# Nanobody against a Bradyrhizobium DUF6894 protein: what makes a better binder?

The target is a DUF6894 domain-containing protein from Bradyrhizobium, and the binder is a nanobody.

Target sequence: MPRFFFDFTSGRTIESDNIGTEFPSLEEAYLDACRSALEMSFEKLRVRCDPNLDSVEILDAERNSLMQVPFSDVLRPKPPRLPSAQDLCNQQSCSQLIESCNQQLVRGRHLKAEIGEELRKMRTTSSAIGANLERLTRSAR

Starting nanobody: DVQLVESGGGLVQPGGSLRLSCAASESIPPFYSDAWYRQGPGEQRELVAVIRFNGRETYADSVKGRFTISRDNAKNMVYLLMSNLRPEDTAVYYCNRGADTPWGQGTQVTVSS

A model of the two together, with the target as the first chain:
């Protein structure tokens, strides 16, 4: 099985993957990177950090860049588009991998919705903490 | 530089269990990959288990279902829980991050009756 490497970028920081992971194909590695981006975004939002500035790069064993996976692209729903003539011609060659990717993206969408709900809870809690601190500060005067 | 120190090895009977520990001298970045390797007598070092940057685990086929890798970033520790040990698991075990990180001394695991 081919080995793929997943470099993580956050702002100016790059964390290189020097061990790698075997996947049957680039499509399976991409699906894994998409899942990773969603899971890591959830953890960032829990600590009130912005995951939209992060990305994962998929590389081969020779360190050639194969794909970029920006977290913003994974977190944003894509608008629907009409298939081009070339897309229709290519569709049969990728149908099994597309179905596997779609199943994993459904799981990713559920995780993204959970992140949004946690963010709403965080905003509510932050507002409540701010109001309590303001009240306590007024009382101490 | 990060220093990685292995411990927890020993002599154990077939079917036994051990937990290996890997202590890092500095804080582990939250999205870093860590691995356990092993080297038997006269053999090349082989990859045994990986805990990936995203927290997921992969294993060599020879140890699937018997070994479990885990990580505690707060303690700067990586672990390898080995169960149902076999004589062929006898080796020096090393933790490493790959990126030209120096190999430690390792910890000897001997499985014999």
């Amino acid at each position: 099985m081919p080995r793929f490497f997943f470099d993580f970028t956050s702002g100016r920081t790059i964390e290189s993957d020097n061990i790698g992971t075997e996947f049957p194909s680039l499509e399976e590695a991409y699906l894994d990177a998409c899942r990773s981006a969603l899971e890591m975004s959830f953890e960032k939002l829990r600590v009130r950090c912005d995951p939209n500035l992060d990305s994962v790069e998929i590389l081969d064993a020779e360190r050639n860049s194969l794909m970029q996976v920006p977290f913003s692209d994974v977190l944003r729903p894509k608008p629907p588009r009409l298939p081009s003539a070339q897309d229709l011609c290519n569709q049969q060659s990728c149908s099994q991998l597309i179905e596997s990717c779609n199943q994993q993206l459904v799981r990713g969408r559920h995780l993204k919705a959970e992140i949004g709900e946690e963010l709403r809870k965080m905003r509510t809690t932050s507002s409540a903490i701010g109001a309590n601190l303001e009240r306590l500060t007024r009382s101490a005067r | 530089d990060v220093q990685l120190v292995e411990s927890g090895g020993g002599l154990v009977q077939p079917g036994g269990s051990l937990r290996l520990s890997c202590a890092a001298s500095e804080s582990i970045p939250p999205f870093y990959s860590d691995a356990w390797y092993r080297q038997g007598p006269g053999e090349q070092r082989e990859l045994v288990a990986v805990i990936r940057f995203n927290g997921r685990e992969t294993y060599a086929d020879s140890v699937k279902g018997r070994f479990t890798i885990s990580r505690d970033n707060a303690k700067n520790m990586v672990y390898l829980l080995m169960s149902n040990l076999r004589p062929e698991d006898t080796a020096v075990y090393y933790c490493n991050r790959g990126a030209d990180t120096p190999w430690g001394q390792g910890t000897q695991v001997t499985v014999s009756s």

Every structure and outcome here is computed, not measured, so real experiments could tell a different story. Residues are numbered sequentially along each chain.

## Trial 1: phenylalanine in place of Arg52

Arg52 sits in CDR2, the nanobody's second binding loop. What happens when its long, positively charged side chain becomes a flat aromatic ring?

The mutation ranks worse than the parent, here the starting design, which therefore stays. Neither version has a confidently modelled pose, so there are no contacts to explain the result. Losing the positive charge is one possible reason, no more.

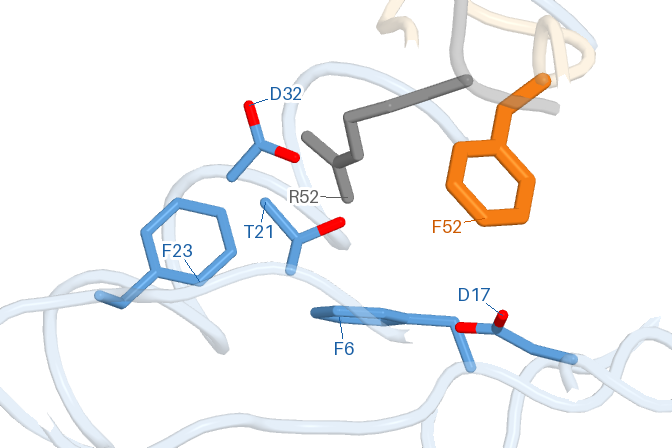
Phenylalanine in place of Arg52, with the old side chain gray, the new one orange and target residues Phe6, Asp17, Thr21, Phe23 and Asp32 blue. Throughout, dashed lines are the polar contacts of just the one model drawn; the text goes by what most predictions agree on, which may be fewer bonds.

## Trial 2: aspartate in place of Phe31, glycine in place of Arg52

Phe31 belongs to CDR1, the first binding loop. What if it becomes acidic while Arg52 loses its side chain altogether?

Together, the two mutations are predicted to be deleterious, and the parent is unchanged. Again no reliable pose exists before or after. The pair removes an aromatic ring and a positive charge at once, and nothing here shows which loss matters more.

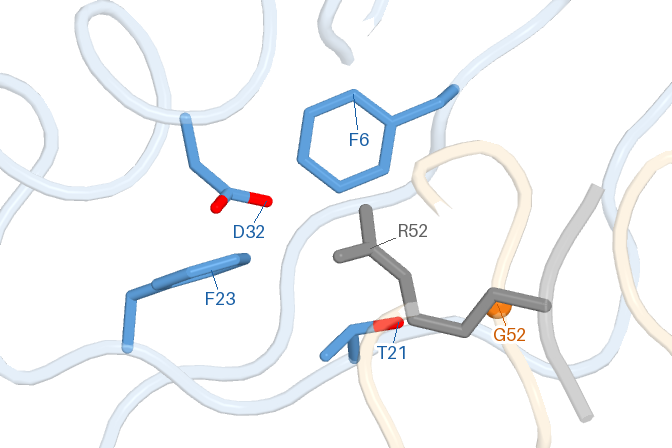
Glycine in place of Arg52, with target residues Phe6, Thr21, Phe23 and Asp32.

## Trial 3: asparagine in place of Asp100

Asp100 lies in CDR3, the third binding loop. Does it matter if its negative charge is swapped for a neutral amide of nearly the same size?

It does: the mutation is predicted to be advantageous, and the asparagine version becomes the parent. Yet Asn100 itself holds no steady contact with the target in the new model, so contacts don't account for the gain. Removing a negative charge may help, but that is a guess.

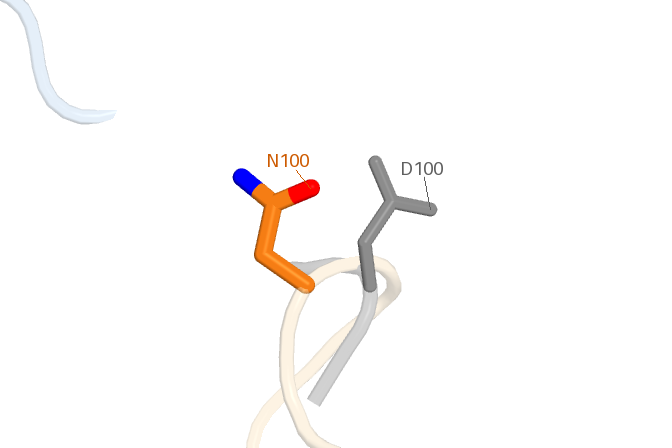
Asparagine in place of Asp100, the old binder laid onto the new pose, with no target residue close enough to be drawn.

## Trial 4: isoleucine in place of Phe31

Both side chains at this CDR1 position are hydrophobic, but only one is aromatic. Is greasiness enough?

Isoleucine scores below the parent, which is kept. In the parent, Phe31 nestles among the target's Phe6, Phe8, Ala33, Ser36, Met40, Val56 and Phe71. Ile31 keeps only Phe8 and Met40, and the binder's Ser33 also loses its packing on the target's Ile19. The smaller side chain probably covers too little of this greasy patch.

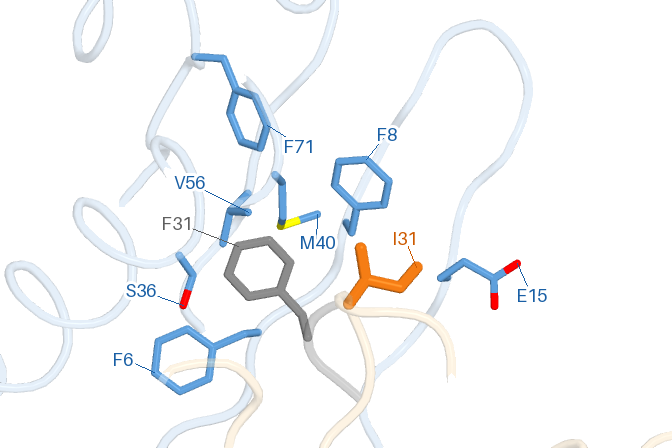
Isoleucine in place of Phe31, with target residues Phe6, Phe8, Glu15, Ser36, Met40, Val56 and Phe71.

## Trial 5: tyrosine in place of Thr58

Thr58 is a small residue in CDR2. Could a large aromatic side chain do its job?

Tyrosine is predicted to be strongly damaging, so the parent remains. Thr58 packs against the target's Glu22, whereas the tyrosine version yields no dependable pose. The added bulk may not fit here, though without a pose that can't be checked.

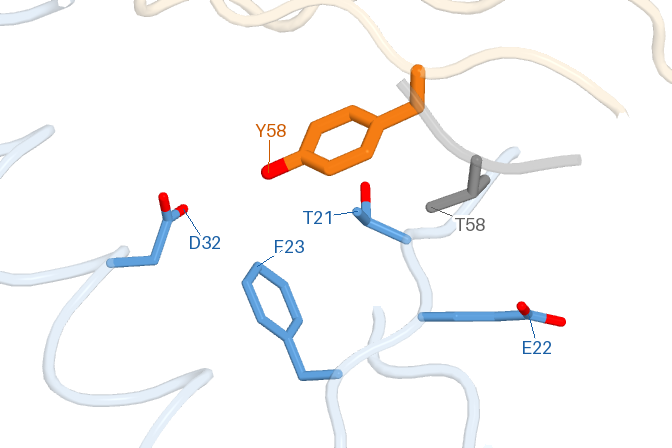
Tyrosine in place of Thr58, with target residues Thr21, Glu22, Phe23 and Asp32.

## Trial 6: leucine in place of Val50

Val50, also in CDR2, is exchanged for a slightly larger hydrophobic residue. How much can one extra carbon matter?

A great deal, according to the model: leucine ranks far worse, and the parent stands. Val50 rests on the target's Ile19, while the leucine version has no trustworthy pose. Since both residues are hydrophobic, size or shape is the likelier problem.

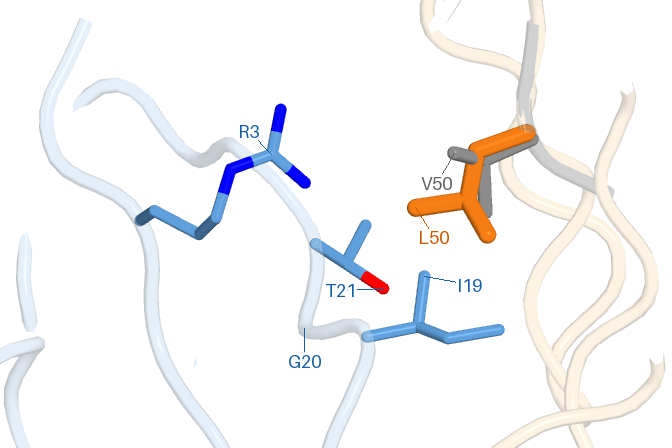
Leucine in place of Val50, the variant laid onto the earlier design's pose, with target residues Arg3, Ile19, Gly20 and Thr21.

## Trial 7: histidine in place of Tyr32, serine in place of Arg52

One mutation changes an aromatic residue in CDR1; the other shortens and neutralizes Arg52 in CDR2. What does the pair do?

It scores far below the parent, which carries on. There, Tyr32 hydrogen-bonds to the target's Glu15 and packs on it, while Arg52 lies against Phe6 and Thr21 and forms a salt bridge with Asp32. The double variant has no confident pose. Losing the charge pairing with Asp32 is a plausible cause, but the two mutations can't be separated.

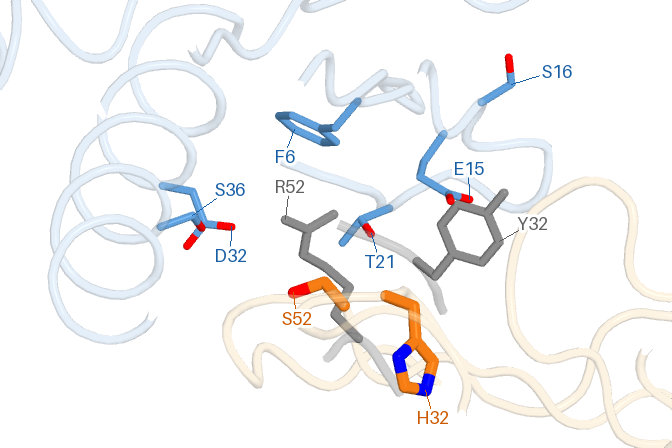
Histidine in place of Tyr32 and serine in place of Arg52, with target residues Phe6, Glu15, Ser16, Thr21, Asp32 and Ser36.

## Trial 8: isoleucine in place of Arg56

Arg56 is another positive residue in CDR2. Can a hydrophobic side chain replace it?

The mutation is predicted to be damaging, and the parent is retained. Arg56 packs on the target's Thr21 and Phe23, and its side chain hydrogen-bonds to the backbone of Glu22. Isoleucine can't form that bond, which may contribute, although its own pose is unresolved.

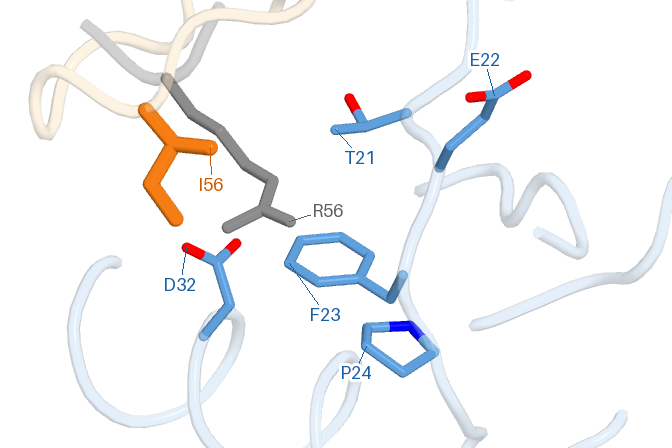
Isoleucine in place of Arg56, with target residues Thr21, Glu22, Phe23, Pro24 and Asp32.

## Trial 9: glutamate in place of Gly98

Gly98, in CDR3, has no side chain. What if a long, acidic one is added?

Glutamate ranks much worse, so the parent doesn't change. Gly98 makes only slight contact with the target's Ile19, so little is lost directly. The new bulk and negative charge may disturb a tight spot, but the variant's pose is too uncertain to show it.

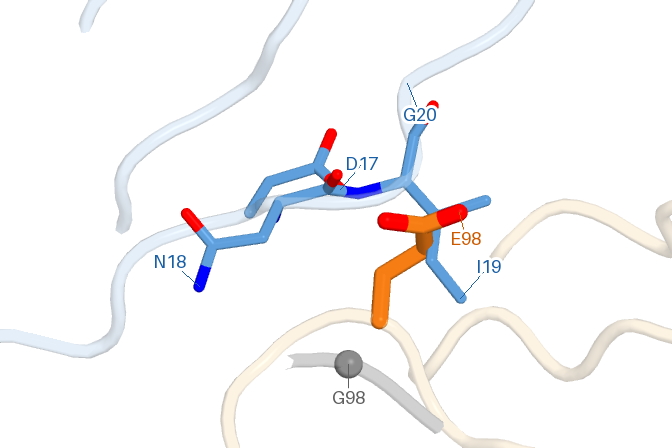
Glutamate in place of Gly98, the variant laid onto the earlier design's pose, with target residues Asp17, Asn18, Ile19 and Gly20.

## Trial 10: histidine in place of Ser33, serine in place of Asn54

Here a small CDR1 residue becomes a larger ring, and a CDR2 amide becomes a shorter hydroxyl. How do they fare together?

The pair is predicted to be highly beneficial and becomes the parent. Ser33 packed on the target's Ile19; His33 packs on Asp17. Asn54 hydrogen-bonded to Asp32 and Ser36; Ser54 keeps the bond to Asp32, packs on Arg35 and Ser36, and bonds to Ser36 through its own backbone.

The whole pose also shifts. The binder's Arg52, Phe53 and Asn73 gain packing on Asp32, Glu39 and Glu43, while Tyr32 loses its bond to Glu15, and Pro30 and Ala35 lose their packing on Met40 and Ile19. A closer CDR2 fit may explain the gain, but neither mutation can claim it alone.

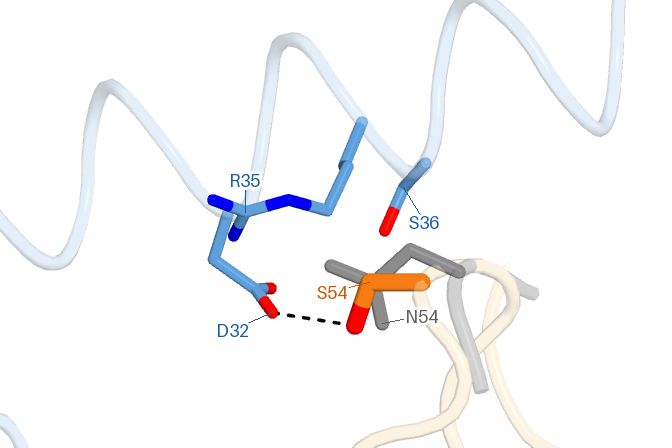
Serine in place of Asn54, the old binder laid onto the new pose, with target residues Asp32, Arg35 and Ser36.

## Trial 11: proline in place of Tyr32

Tyr32 is a large aromatic residue in CDR1. What does a compact, rigid proline do there?

Proline scores far above the parent and takes its place. Tyr32 packed on the target's Phe6 and Val56; Pro32 packs on Phe6, Phe8 and Met40. Nearby, Pro30 regains Met40, and the backbones of Gly98 and Ala99 form hydrogen bonds to Glu15 and Ser16. A small hydrophobic residue seems to let the loops settle closer.

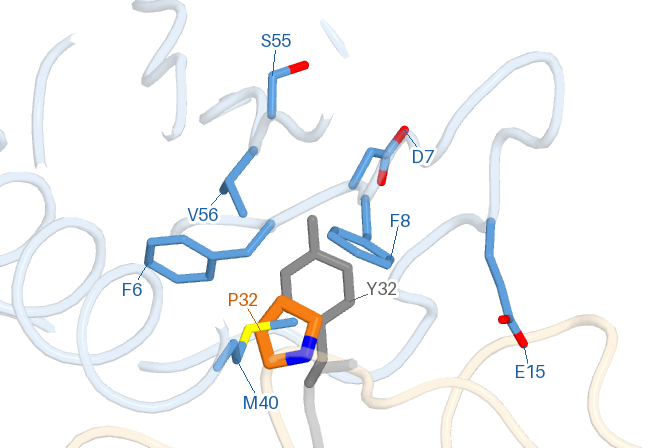
Proline in place of Tyr32, with target residues Phe6, Asp7, Phe8, Glu15, Met40, Ser55 and Val56.

## Trial 12: asparagine in place of Arg52, aspartate in place of Asn100

Arg52 loses its charge while position 100 regains its original acid. Can the improved parent absorb both?

No, the double variant ranks worse, and the parent holds. Arg52's salt bridge with the target's Asp32 gives way to a hydrogen bond, and its packing on Phe6, Thr21 and Asp32 disappears. Asn100's backbone bond to Glu15 is lost; Asp100 bonds to the backbone of Ser16 but sits near Glu15, which carries the same charge. Phe31 also loses Phe8 and Ser16, while the neighbouring prolines rearrange their packing. Weaker charge pairing and new repulsion both fit, but their shares are unknown.

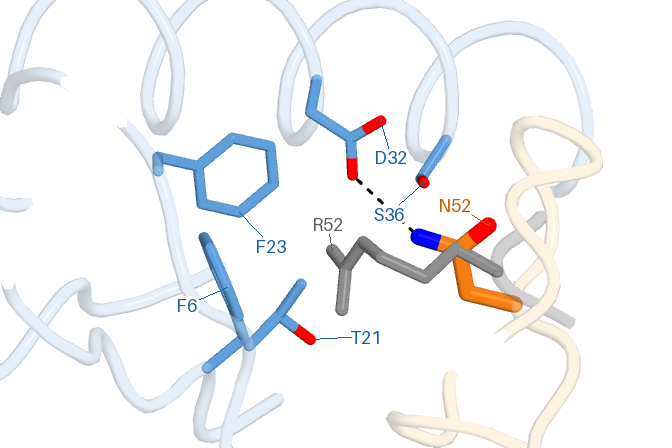
Asparagine in place of Arg52, with target residues Phe6, Thr21, Phe23, Asp32 and Ser36.

## Trial 13: histidine in place of Arg56

This CDR2 mutation shortens the side chain but keeps it polar. Is that enough?

Histidine is predicted to be neutral, about level with the parent, which is kept. His56 still packs on the target's Phe23 but gives up Arg56's bond to the Glu22 backbone. Elsewhere, Asn100 gains a bond to the backbone of Ile14, while Phe31, Pro32 and Thr101 each lose a contact. Keeping a ring against Phe23 may offset the lost bond.

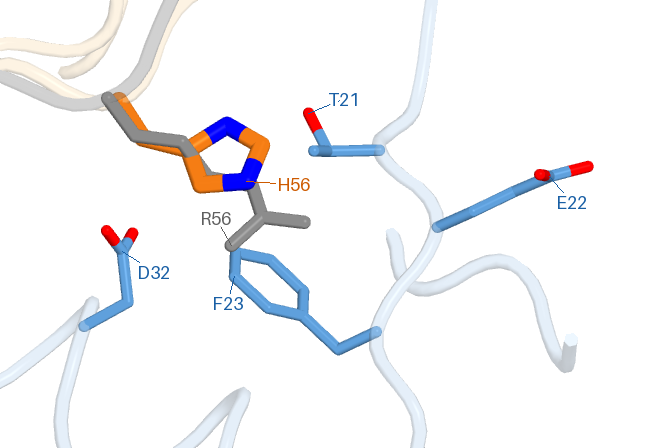
Histidine in place of Arg56, with target residues Thr21, Glu22, Phe23 and Asp32.

## Trial 14: methionine in place of Arg52

Methionine is long and flexible like arginine, but uncharged. Does length alone serve at this CDR2 position?

The mutation is predicted to be severely damaging, and the parent survives. Met52 still packs on the target's Phe6, Thr21 and Asp32, just as Arg52 does, but the salt bridge with Asp32 is gone. Val50 also loses Ile19, and Asn100 its backbone bond to Glu15, despite new contacts from His33, Tyr37 and Arg56. The missing charge is the most likely cause.

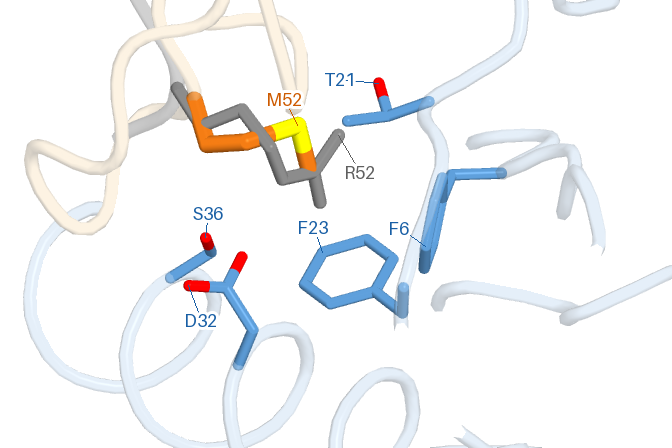
Methionine in place of Arg52, with target residues Phe6, Thr21, Phe23, Asp32 and Ser36.

## Trial 15: tyrosine in place of Pro32, serine in place of Ala99

Tyrosine returns to CDR1, and a small hydroxyl is added in CDR3. How does this pair compare?

It scores below the parent, which stays in place. Tyr32 only grazes the target's Phe6, where Pro32 packs on Phe6, Phe8 and Met40. Ser99 loses Ala99's backbone bond to Ser16 and most of its packing on Ser16 and Asn18. Phe31 and His33 lose contacts too, and a new bond from Arg52 to Thr21 doesn't make up for it. Tyrosine's poorer fit is consistent with trial 11, but serine's part is untested.

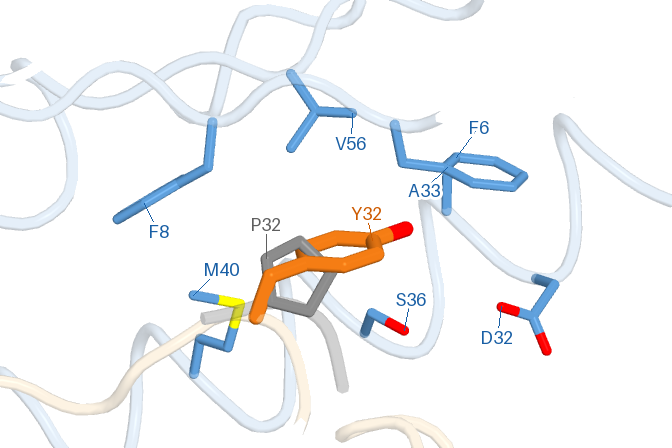
Tyrosine in place of Pro32, with target residues Phe6, Phe8, Asp32, Ala33, Ser36, Met40 and Val56.

## The best design, and what this target wants

The overall best is the parent from trial 11, carrying Pro32, His33, Ser54 and Asn100. It is predicted to rank far above the starting design.

Final nanobody: DVQLVESGGGLVQPGGSLRLSCAASESIPPFPHDAWYRQGPGEQRELVAVIRFSGRETYADSVKGRFTISRDNAKNMVYLLMSNLRPEDTAVYYCNRGANTPWGQGTQVTVSS

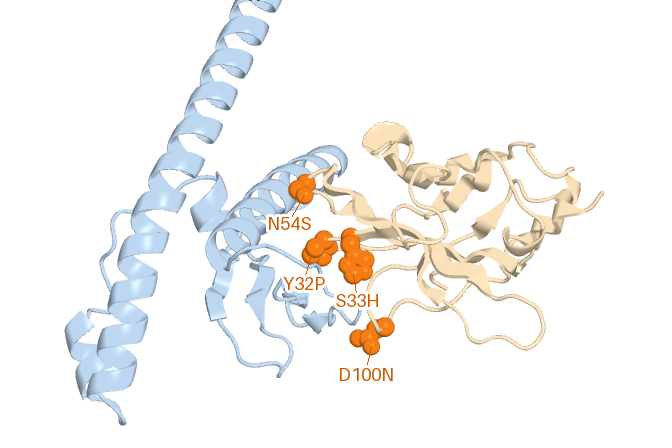
The whole final complex, target pale blue and binder pale orange, with the side chains that differ from the start as orange spheres.

The predictions favor a positive charge at position 52, facing the target's Asp32. Every replacement tried there ranks worse, and methionine, tested alone, suggests that packing without charge isn't enough.

In CDR1, they favor aromatic Phe31 and compact Pro32 against the greasy patch around Phe6, Phe8 and Met40. His33 and Ser54 look useful near Asp17 and Asp32, but they were only tested together.

Val50 suits the surface at Ile19, and even leucine is predicted to be too much. Thr58 and Gly98 are also best left small. Position 56 accepts arginine or histidine, both able to pack on Phe23, but not isoleucine.

At position 100, neutral asparagine is preferred to aspartate. The CDR3 backbone bonds to Glu15 and Ser16 are worth preserving. Above all, the predictions advise against adding acidic side chains to a binder facing Glu15, Asp17, Glu22 and Asp32, and against bulk where the fit is close.